# Designing a nanobody against a ribonuclease 3 domain

The target is the DRBM domain of ribonuclease 3 from Phocaeicola vulgatus.

Target sequence: NFKSKLIEWSQKNRFEVTFELITQSHDQGYNPTFESEVLVEGISGGKGTGYSKKESQQMAARVALGKIKN

Starting nanobody, numbered sequentially along its chain: EVQLVESGGGLVQPGGSLRLSCAASGFTVSSYIMSWVRQAPGKGLEWIGRISPIGNTLYNPSLESLVTISRDNSKNTLYLQMNSLRAEDTATYYCARSKGGVFSPGSLDGMDVWGQGTTVTVSS

The two are predicted to dock like this:
Amino acid sequence: NFKSKLIEWSQKNRFEVTFELITQSHDQGYNPTFESEVLVEGISGGKGTGYSKKESQQMAARVALGKIKN
Amino acid sequence: EVQLVESGGGLVQPGGSLRLSCAASGFTVSSYIMSWVRQAPGKGLEWIGRISPIGNTLYNPSLESLVTISRDNSKNTLYLQMNSLRAEDTATYYCARSKGGVFSPGSLDGMDVWGQGTTVTVSS
Repeated sequence: NFKSKLIEWSQKNRFEVTFELITQSHDQGYNPTFESEVLVEGISGGKGTGYSKKESQQMAARVALGKIKN
Repeated sequence: EVQLVESGGGLVQPGGSLRLSCAASGFTVSSYIMSWVRQAPGKGLEWIGRISPIGNTLYNPSLESLVTISRDNSKNTLYLQMNSLRAEDTATYYCARSKGGVFSPGSLDGMDVWGQGTTVTVSS
């Protein structure tokens, strides 16, 4: 679970992480798509998309995890 | 063109207070995690603390009671307030910018722009 991993890292290292819904595609009779952005201390950590808000947040968190350095 | 310039150092008596400034040009300080770091004569770099774009601060626990970091976005300037200064606080003080697009938990390796430093001497 990418979101959980990012949140654990942020708590350990005292970074504030928030998620924002950027867009929600809404076509008549079709599954909506969602785009979310994760912010790390107010800095963009990445964006992700999915067929639910939760999935889009997971994908955004995956991008942010790739930017972490020890 | 990207530059950090520290100022406000000098000679101060033990127990005194001092505010250092870090003026930034070529970028917006509130878009980056910014840190203060010091180096005492003959010693390595010691991280003091950081301030983030949303204003959250985090300090080295050994220095937390002595220092406060703040930022004036209208002047694009970072500050370090130091109180109750001791001889061991004699050092060159630097501000530094964290690398964009990379999140480092407090590693000095994660900084891409450094000022030249301002020297504080605490002596009777």

All structures and binding effects here are model predictions, and experiments might show something different.

## Glycine 101 to tryptophan

What does changing glycine 101 to tryptophan in the binder's CDR3 do?

Predicted binding is stronger. Glycine only grazes target Lys67, whereas tryptophan lies against target Trp9, Val40, Ile43, Gly45, Ala64, Lys67 and Ile68 and hydrogen-bonds to the Ser44 backbone. Covering this largely nonpolar patch probably helps, although binder Phe103 gives up part of it. Binder Arg50 also gains a salt bridge to target Glu41. This design becomes the baseline for the next comparison.

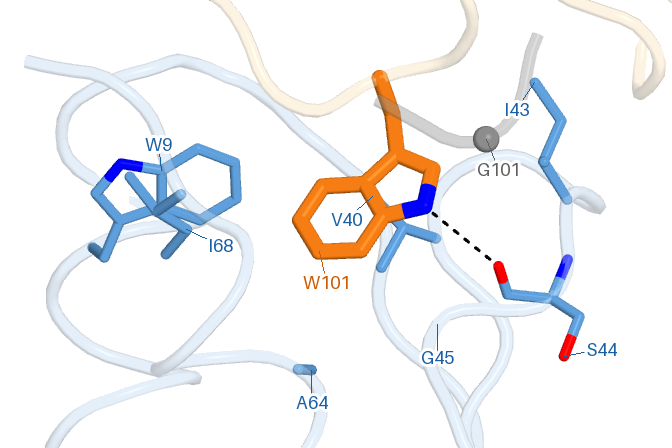
Glycine 101 (gray, overlaid on the new pose) to tryptophan (orange), with target residues including Trp9, Val40 and Ile43 in blue. Here and below, any dashes link polar atoms that lie close in one sampled model; the discussion ignores those that don't recur across predictions.

## Arginine 50 to valine

How does arginine 50 to valine, in the binder's CDR2, fare?

It is heavily disfavored by the calculation. Arginine hydrogen-bonds to the backbone of target Arg14 and pairs with target Glu41. Short, nonpolar valine can do neither, which may explain why the variant has no reliable pose.

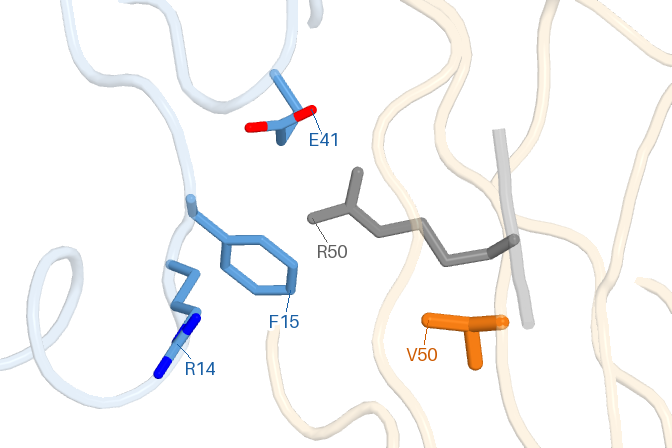
Arginine 50 to valine, with target Arg14, Phe15 and Glu41.

## Arginine 50 to lysine

What about arginine 50 to lysine at the same binder position?

Predicted binding is far weaker, and the binder cannot be placed with confidence. Lysine keeps the positive charge, so the contacts with target Arg14 and Glu41 may depend on arginine's reach and its flat, hydrogen-bonding guanidinium group.

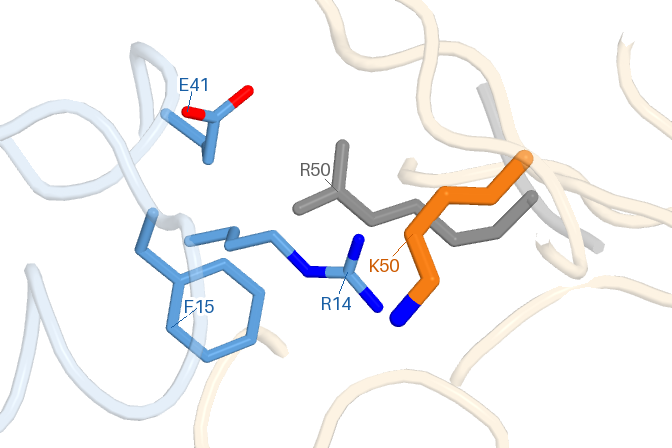
Arginine 50 to lysine, with target Arg14, Phe15 and Glu41.

## Proline 105 to asparagine

What follows from changing proline 105 to asparagine in CDR3?

The calculation favors it, and Asn105 joins Trp101 in the baseline. Proline rests against target Asn13 and Phe15. Asparagine keeps the Phe15 contact and adds a hydrogen bond to the Asn13 backbone, something proline cannot donate. That bond plausibly outweighs the contacts that binder Val102 and Phe103 lose with target Lys69.

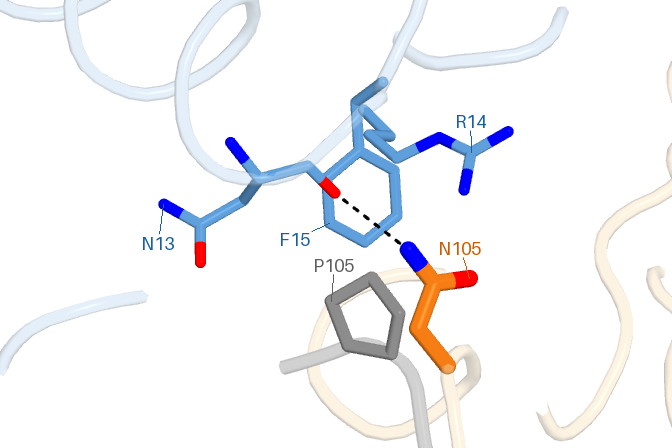
Proline 105 to asparagine, with target Asn13, Arg14 and Phe15.

## Tryptophan 101 to methionine

How does the binder respond to tryptophan 101 to methionine in CDR3?

Predicted binding is much weaker. Methionine covers much of the same patch but loses target Trp9 and the hydrogen bond to target Ser44. Binder Phe103 picks up target Trp9, Phe15 and Val40, while binder Val102 leaves target Lys67. A flexible chain seems a poor substitute for the broad ring in this arrangement.

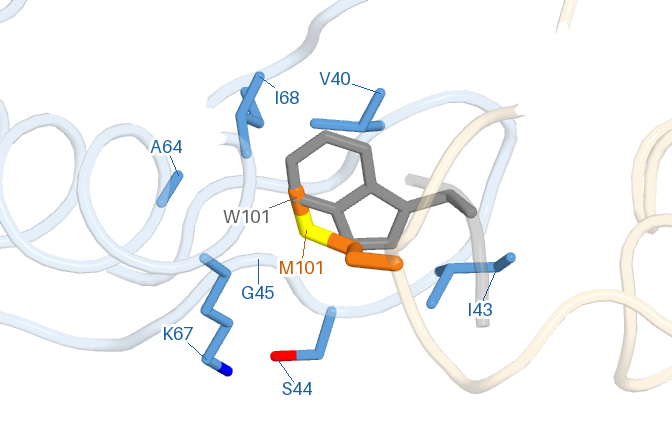
Tryptophan 101 to methionine, with target residues including Val40, Ile43 and Ser44.

## Serine 52 to lysine

What is the effect of serine 52 to lysine in CDR2?

The calculation strongly disfavors it. Serine sits against target Glu41 and hydrogen-bonds to it, whereas the lysine variant yields no trustworthy pose. Although lysine's charge complements glutamate, its long chain probably does not fit here.

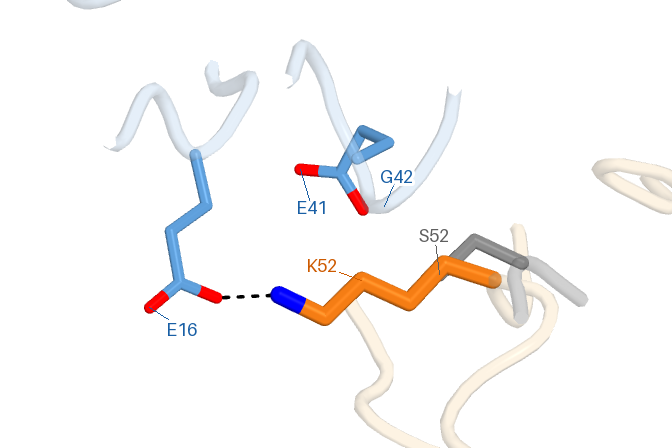
Serine 52 to lysine, with target Glu16, Glu41 and Gly42.

## Serine 52 to glutamate and proline 53 to alanine

What happens when CDR2 takes both serine 52 to glutamate and proline 53 to alanine?

Predicted binding is far weaker, with no dependable model of the complex. In the baseline, the serine bonds to target Glu41 and the proline touches target Ile43. Glutamate could repel Glu41, and alanine could loosen the loop, but the trial cannot separate these effects.

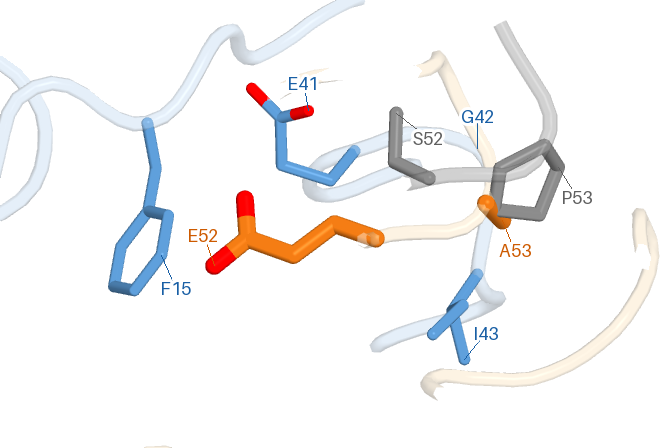
Serine 52 to glutamate and proline 53 to alanine, with target Phe15, Glu41, Gly42 and Ile43.

## Glycine 110 to tyrosine

Where does glycine 110 to tyrosine, in CDR3, leave the design?

Predicted binding is about the same, so the baseline stands. Glycine has no steady contact, while tyrosine reaches target Lys69. The pose shifts, binder Phe103 takes target Trp9 and Val40 from binder Trp101, and binder Arg50 loses its salt bridge. The gains and losses appear to cancel.

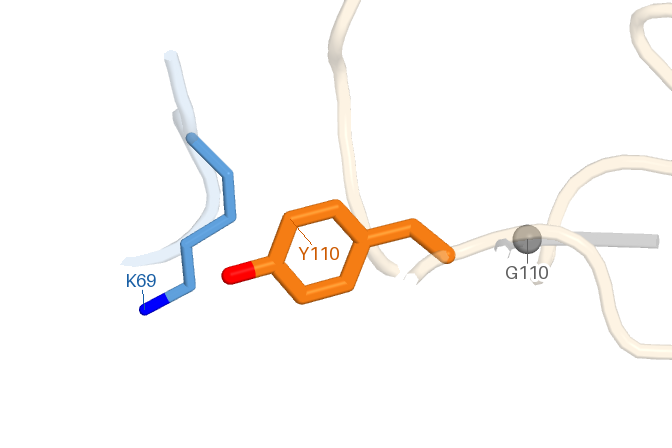
Glycine 110 to tyrosine, with target Lys69.

## Serine 107 to asparagine

What comes of serine 107 to asparagine in CDR3?

The calculation shows essentially no preference, and serine stays. Neither side chain makes lasting contact with the target, which probably explains why one small polar residue can stand in for the other.

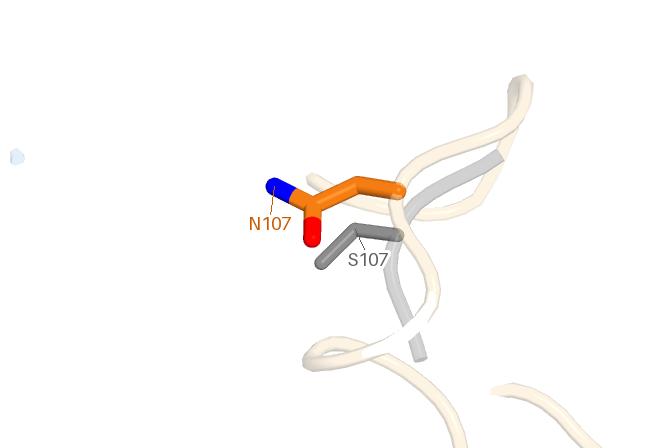
Serine 107 to asparagine, with no target residue near enough to draw.

## Leucine 58 to glutamate

How does leucine 58 to glutamate in CDR2 turn out?

Predicted binding is weaker. Both residues lie against target Arg14, and glutamate adds a salt bridge to it. Meanwhile, target Phe15 loses binder Asn105 and gains binder Arg50. The contacts do not clearly explain the result, though the bridge may not repay the cost of stripping water from the charges.

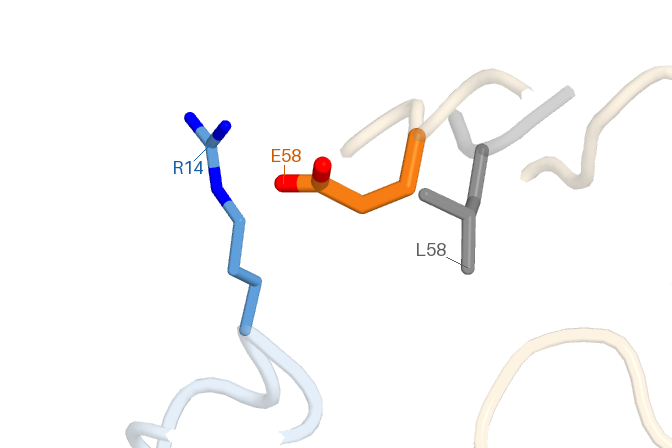
Leucine 58 to glutamate, with target Arg14.

## Tryptophan 101 to glycine and leucine 108 to phenylalanine

What results from pairing tryptophan 101 to glycine with leucine 108 to phenylalanine in CDR3?

The pair is strongly disfavored by the calculation. Tryptophan's broad packing and hydrogen bond shrink to a light touch on target Ile43, and neither residue at binder position 108 holds a steady contact. The pose shifts, parting binder Ile33 from target Ile43 and binder Ile54 from target Glu16. Lost packing is a likely cause, but neither replacement can be blamed alone.

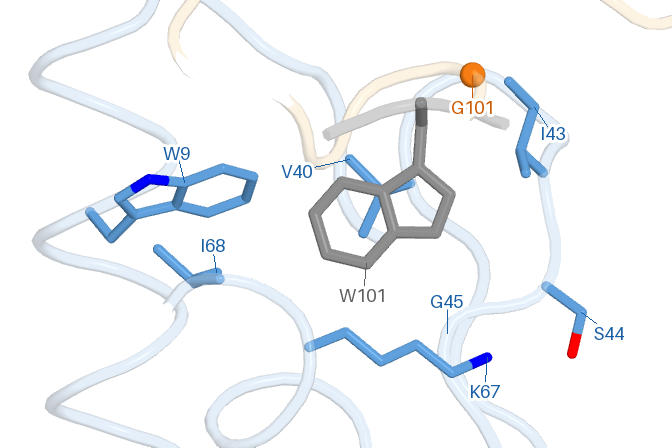
Tryptophan 101 to glycine, with target residues including Trp9, Val40 and Ile43.

## Isoleucine 33 to arginine and tryptophan 101 to methionine

How do isoleucine 33 to arginine in CDR1 and tryptophan 101 to methionine in CDR3 fare together?

Predicted binding is much weaker, and no convincing pose emerges. A charged residue replaces the nonpolar partner of target Ile43, while the ring covering the neighboring patch disappears. Methionine alone is already very costly, so arginine's share is unknown.

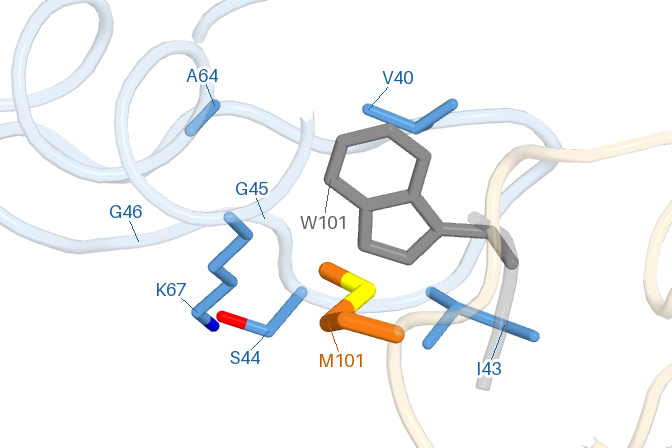
Tryptophan 101 to methionine, overlaid on the earlier pose, with target residues including Val40, Ile43 and Lys67.

## Tryptophan 101 to glycine and glycine 110 to tyrosine

What results from combining tryptophan 101 to glycine with glycine 110 to tyrosine in CDR3?

Predicted binding is stronger, and the baseline now carries Gly101, Asn105 and Tyr110. Glycine gives up tryptophan's patch and merely brushes target Lys67, while tyrosine adds a contact with target Lys69. In the shifted pose, binder Phe103 gains target Trp9 and Phe15, and binder Val102 trades target Lys67 for Lys69. Binder Arg50 loses its salt bridge.

Tyr110 makes little difference alongside Trp101, and Gly101 fares badly alongside Phe108, so the effects appear to depend on context. Removing tryptophan may let Phe103 fill the nonpolar patch while tyrosine supports the loop.

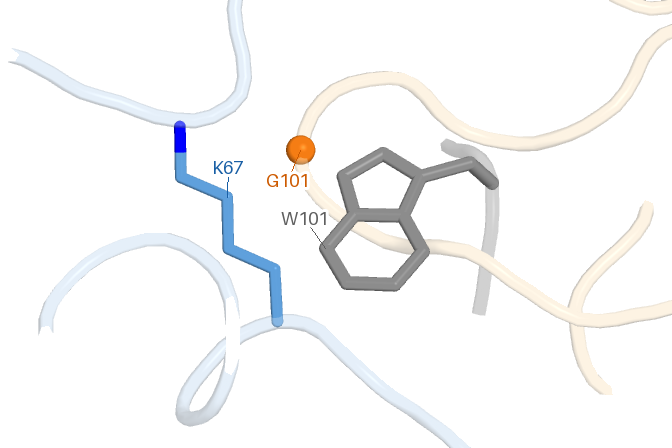
Tryptophan 101 to glycine, with the old binder overlaid on the new pose beside target Lys67.

## Aspartate 109 to tyrosine

What does aspartate 109 to tyrosine in CDR3 do?

The calculation disfavors it by a wide margin and finds no reliable pose. Aspartate has no steady target contact, so the interface does not explain this. It may help maintain the loop's shape.

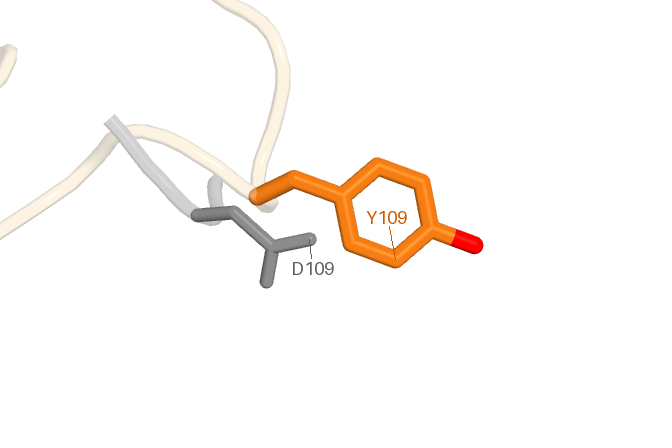
Aspartate 109 to tyrosine, with no target residue close enough to show.

## Glycine 101 to threonine and valine 102 to asparagine

How does the design respond to glycine 101 to threonine plus valine 102 to asparagine in CDR3?

Predicted binding is weaker. Threonine, like glycine, only skims target Lys67. Asparagine exchanges valine's packing on target Lys69 for a hydrogen bond to the Lys67 backbone. Binder Phe103 loses its backbone hydrogen bonds to both lysines, a plausible cost that could stem from either replacement.

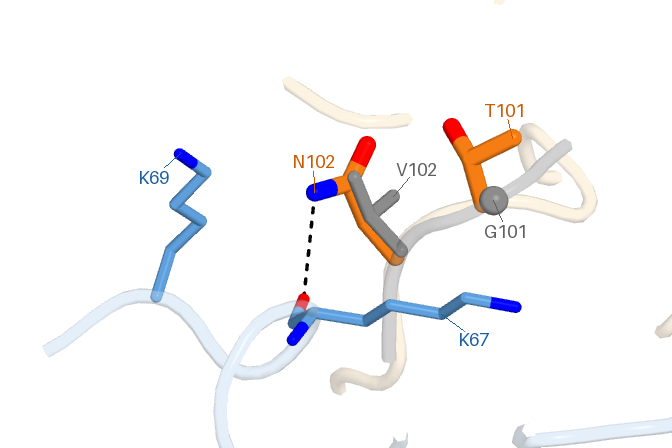
Glycine 101 to threonine and valine 102 to asparagine, with target Lys67 and Lys69.

## Serine 104 to tryptophan

What is the effect of serine 104 to tryptophan in CDR3?

It is disfavored by the calculation. Both residues touch target Lys69, and binder Arg50 regains its salt bridge to target Glu41, so the contacts leave the decline unexplained. The bulky ring gains no new partner and may be hard to accommodate.

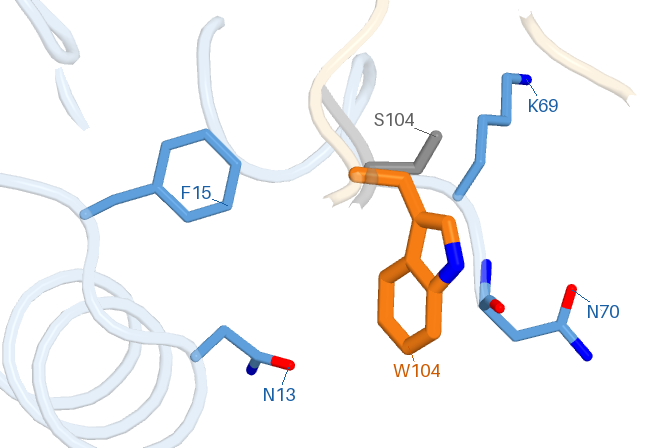
Serine 104 to tryptophan, with target Asn13, Phe15, Lys69 and Asn70.

## Glycine 101 to glutamate and phenylalanine 103 to glutamine

What happens with glycine 101 to glutamate and phenylalanine 103 to glutamine in CDR3?

Predicted binding is far weaker. Glutamate makes fuller contact with target Lys67 than glycine does. However, phenylalanine's extensive packing and backbone hydrogen bonds give way to glutamine's faint contact with target Trp9, Phe15 and Lys69. Binder Val102 moves onto target Trp9 and Val40. Losing the ring is a likely cause, though the trial does not isolate it.

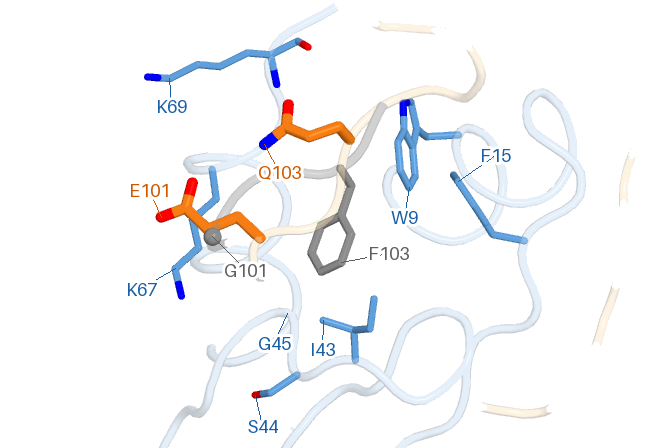
Glycine 101 to glutamate and phenylalanine 103 to glutamine, with target residues including Trp9, Phe15, Lys67 and Lys69.

## Arginine 50 to lysine, alongside Asn105 and Tyr110

How does arginine 50 to lysine in CDR2 fare on this baseline?

Predicted binding is again far weaker, with no credible pose. Here arginine hydrogen-bonds to the backbone of target Arg14 without a salt bridge to target Glu41. This suggests that its shape and backbone bond matter more than the charge pairing.

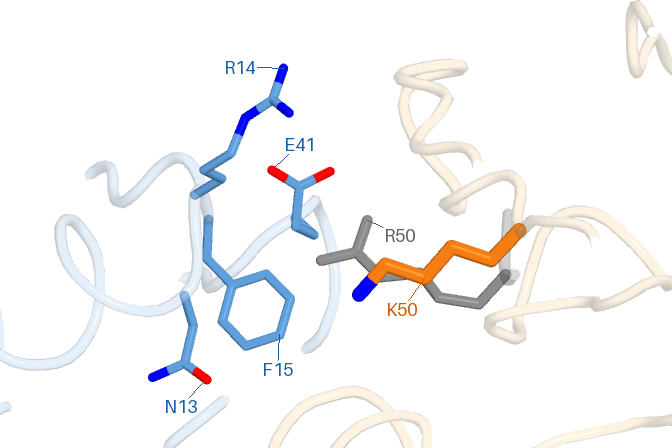
Arginine 50 to lysine, with target Asn13, Arg14, Phe15 and Glu41.

## The resulting design and what the target prefers

The best design overall carries proline 105 to asparagine and glycine 110 to tyrosine, with position 101 back at glycine. Its predicted binding is far stronger than the starting nanobody's, and its interface is modelled with moderate confidence.

Final sequence: EVQLVESGGGLVQPGGSLRLSCAASGFTVSSYIMSWVRQAPGKGLEWIGRISPIGNTLYNPSLESLVTISRDNSKNTLYLQMNSLRAEDTATYYCARSKGGVFSNGSLDYMDVWGQGTTVTVSS

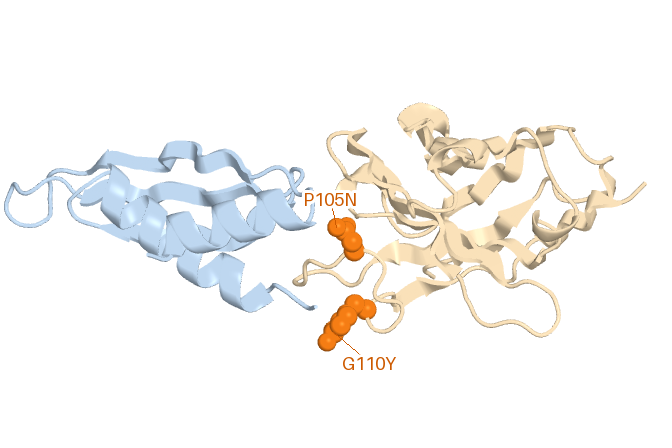
The whole final complex, with the target pale blue, the binder pale orange and the side chains that differ from the start as orange spheres.

The predictions favor an aromatic ring on the target's nonpolar patch around Trp9, Val40 and Ile43. Binder Trp101 can supply one, but the best design uses Phe103, with glycine at 101 and backbone hydrogen bonds to target Lys67 and Lys69. Nearby, binder Val102, a small Ser104 and an aromatic Tyr110 gather around target Lys69, while a hydrogen-bonding Asn105 reaches the backbone of target Asn13.

In CDR2, the predictions favor arginine at 50 for the backbone of target Arg14, a small polar serine at 52 for target Glu41, and nonpolar leucine over glutamate at 58. Binder Ile33 and Pro53 cover target Ile43, and binder Ile54 and Asn56 meet target Glu16 and Glu41, though none of these is tested alone.

The calculation argues against substituting binder Arg50, placing long charged residues at 52, adding large rings at 104 or 109, and making the stretch from 101 to 103 more polar. An added salt bridge does not ensure stronger predicted binding, and a residue that makes no target contact is not always free to change.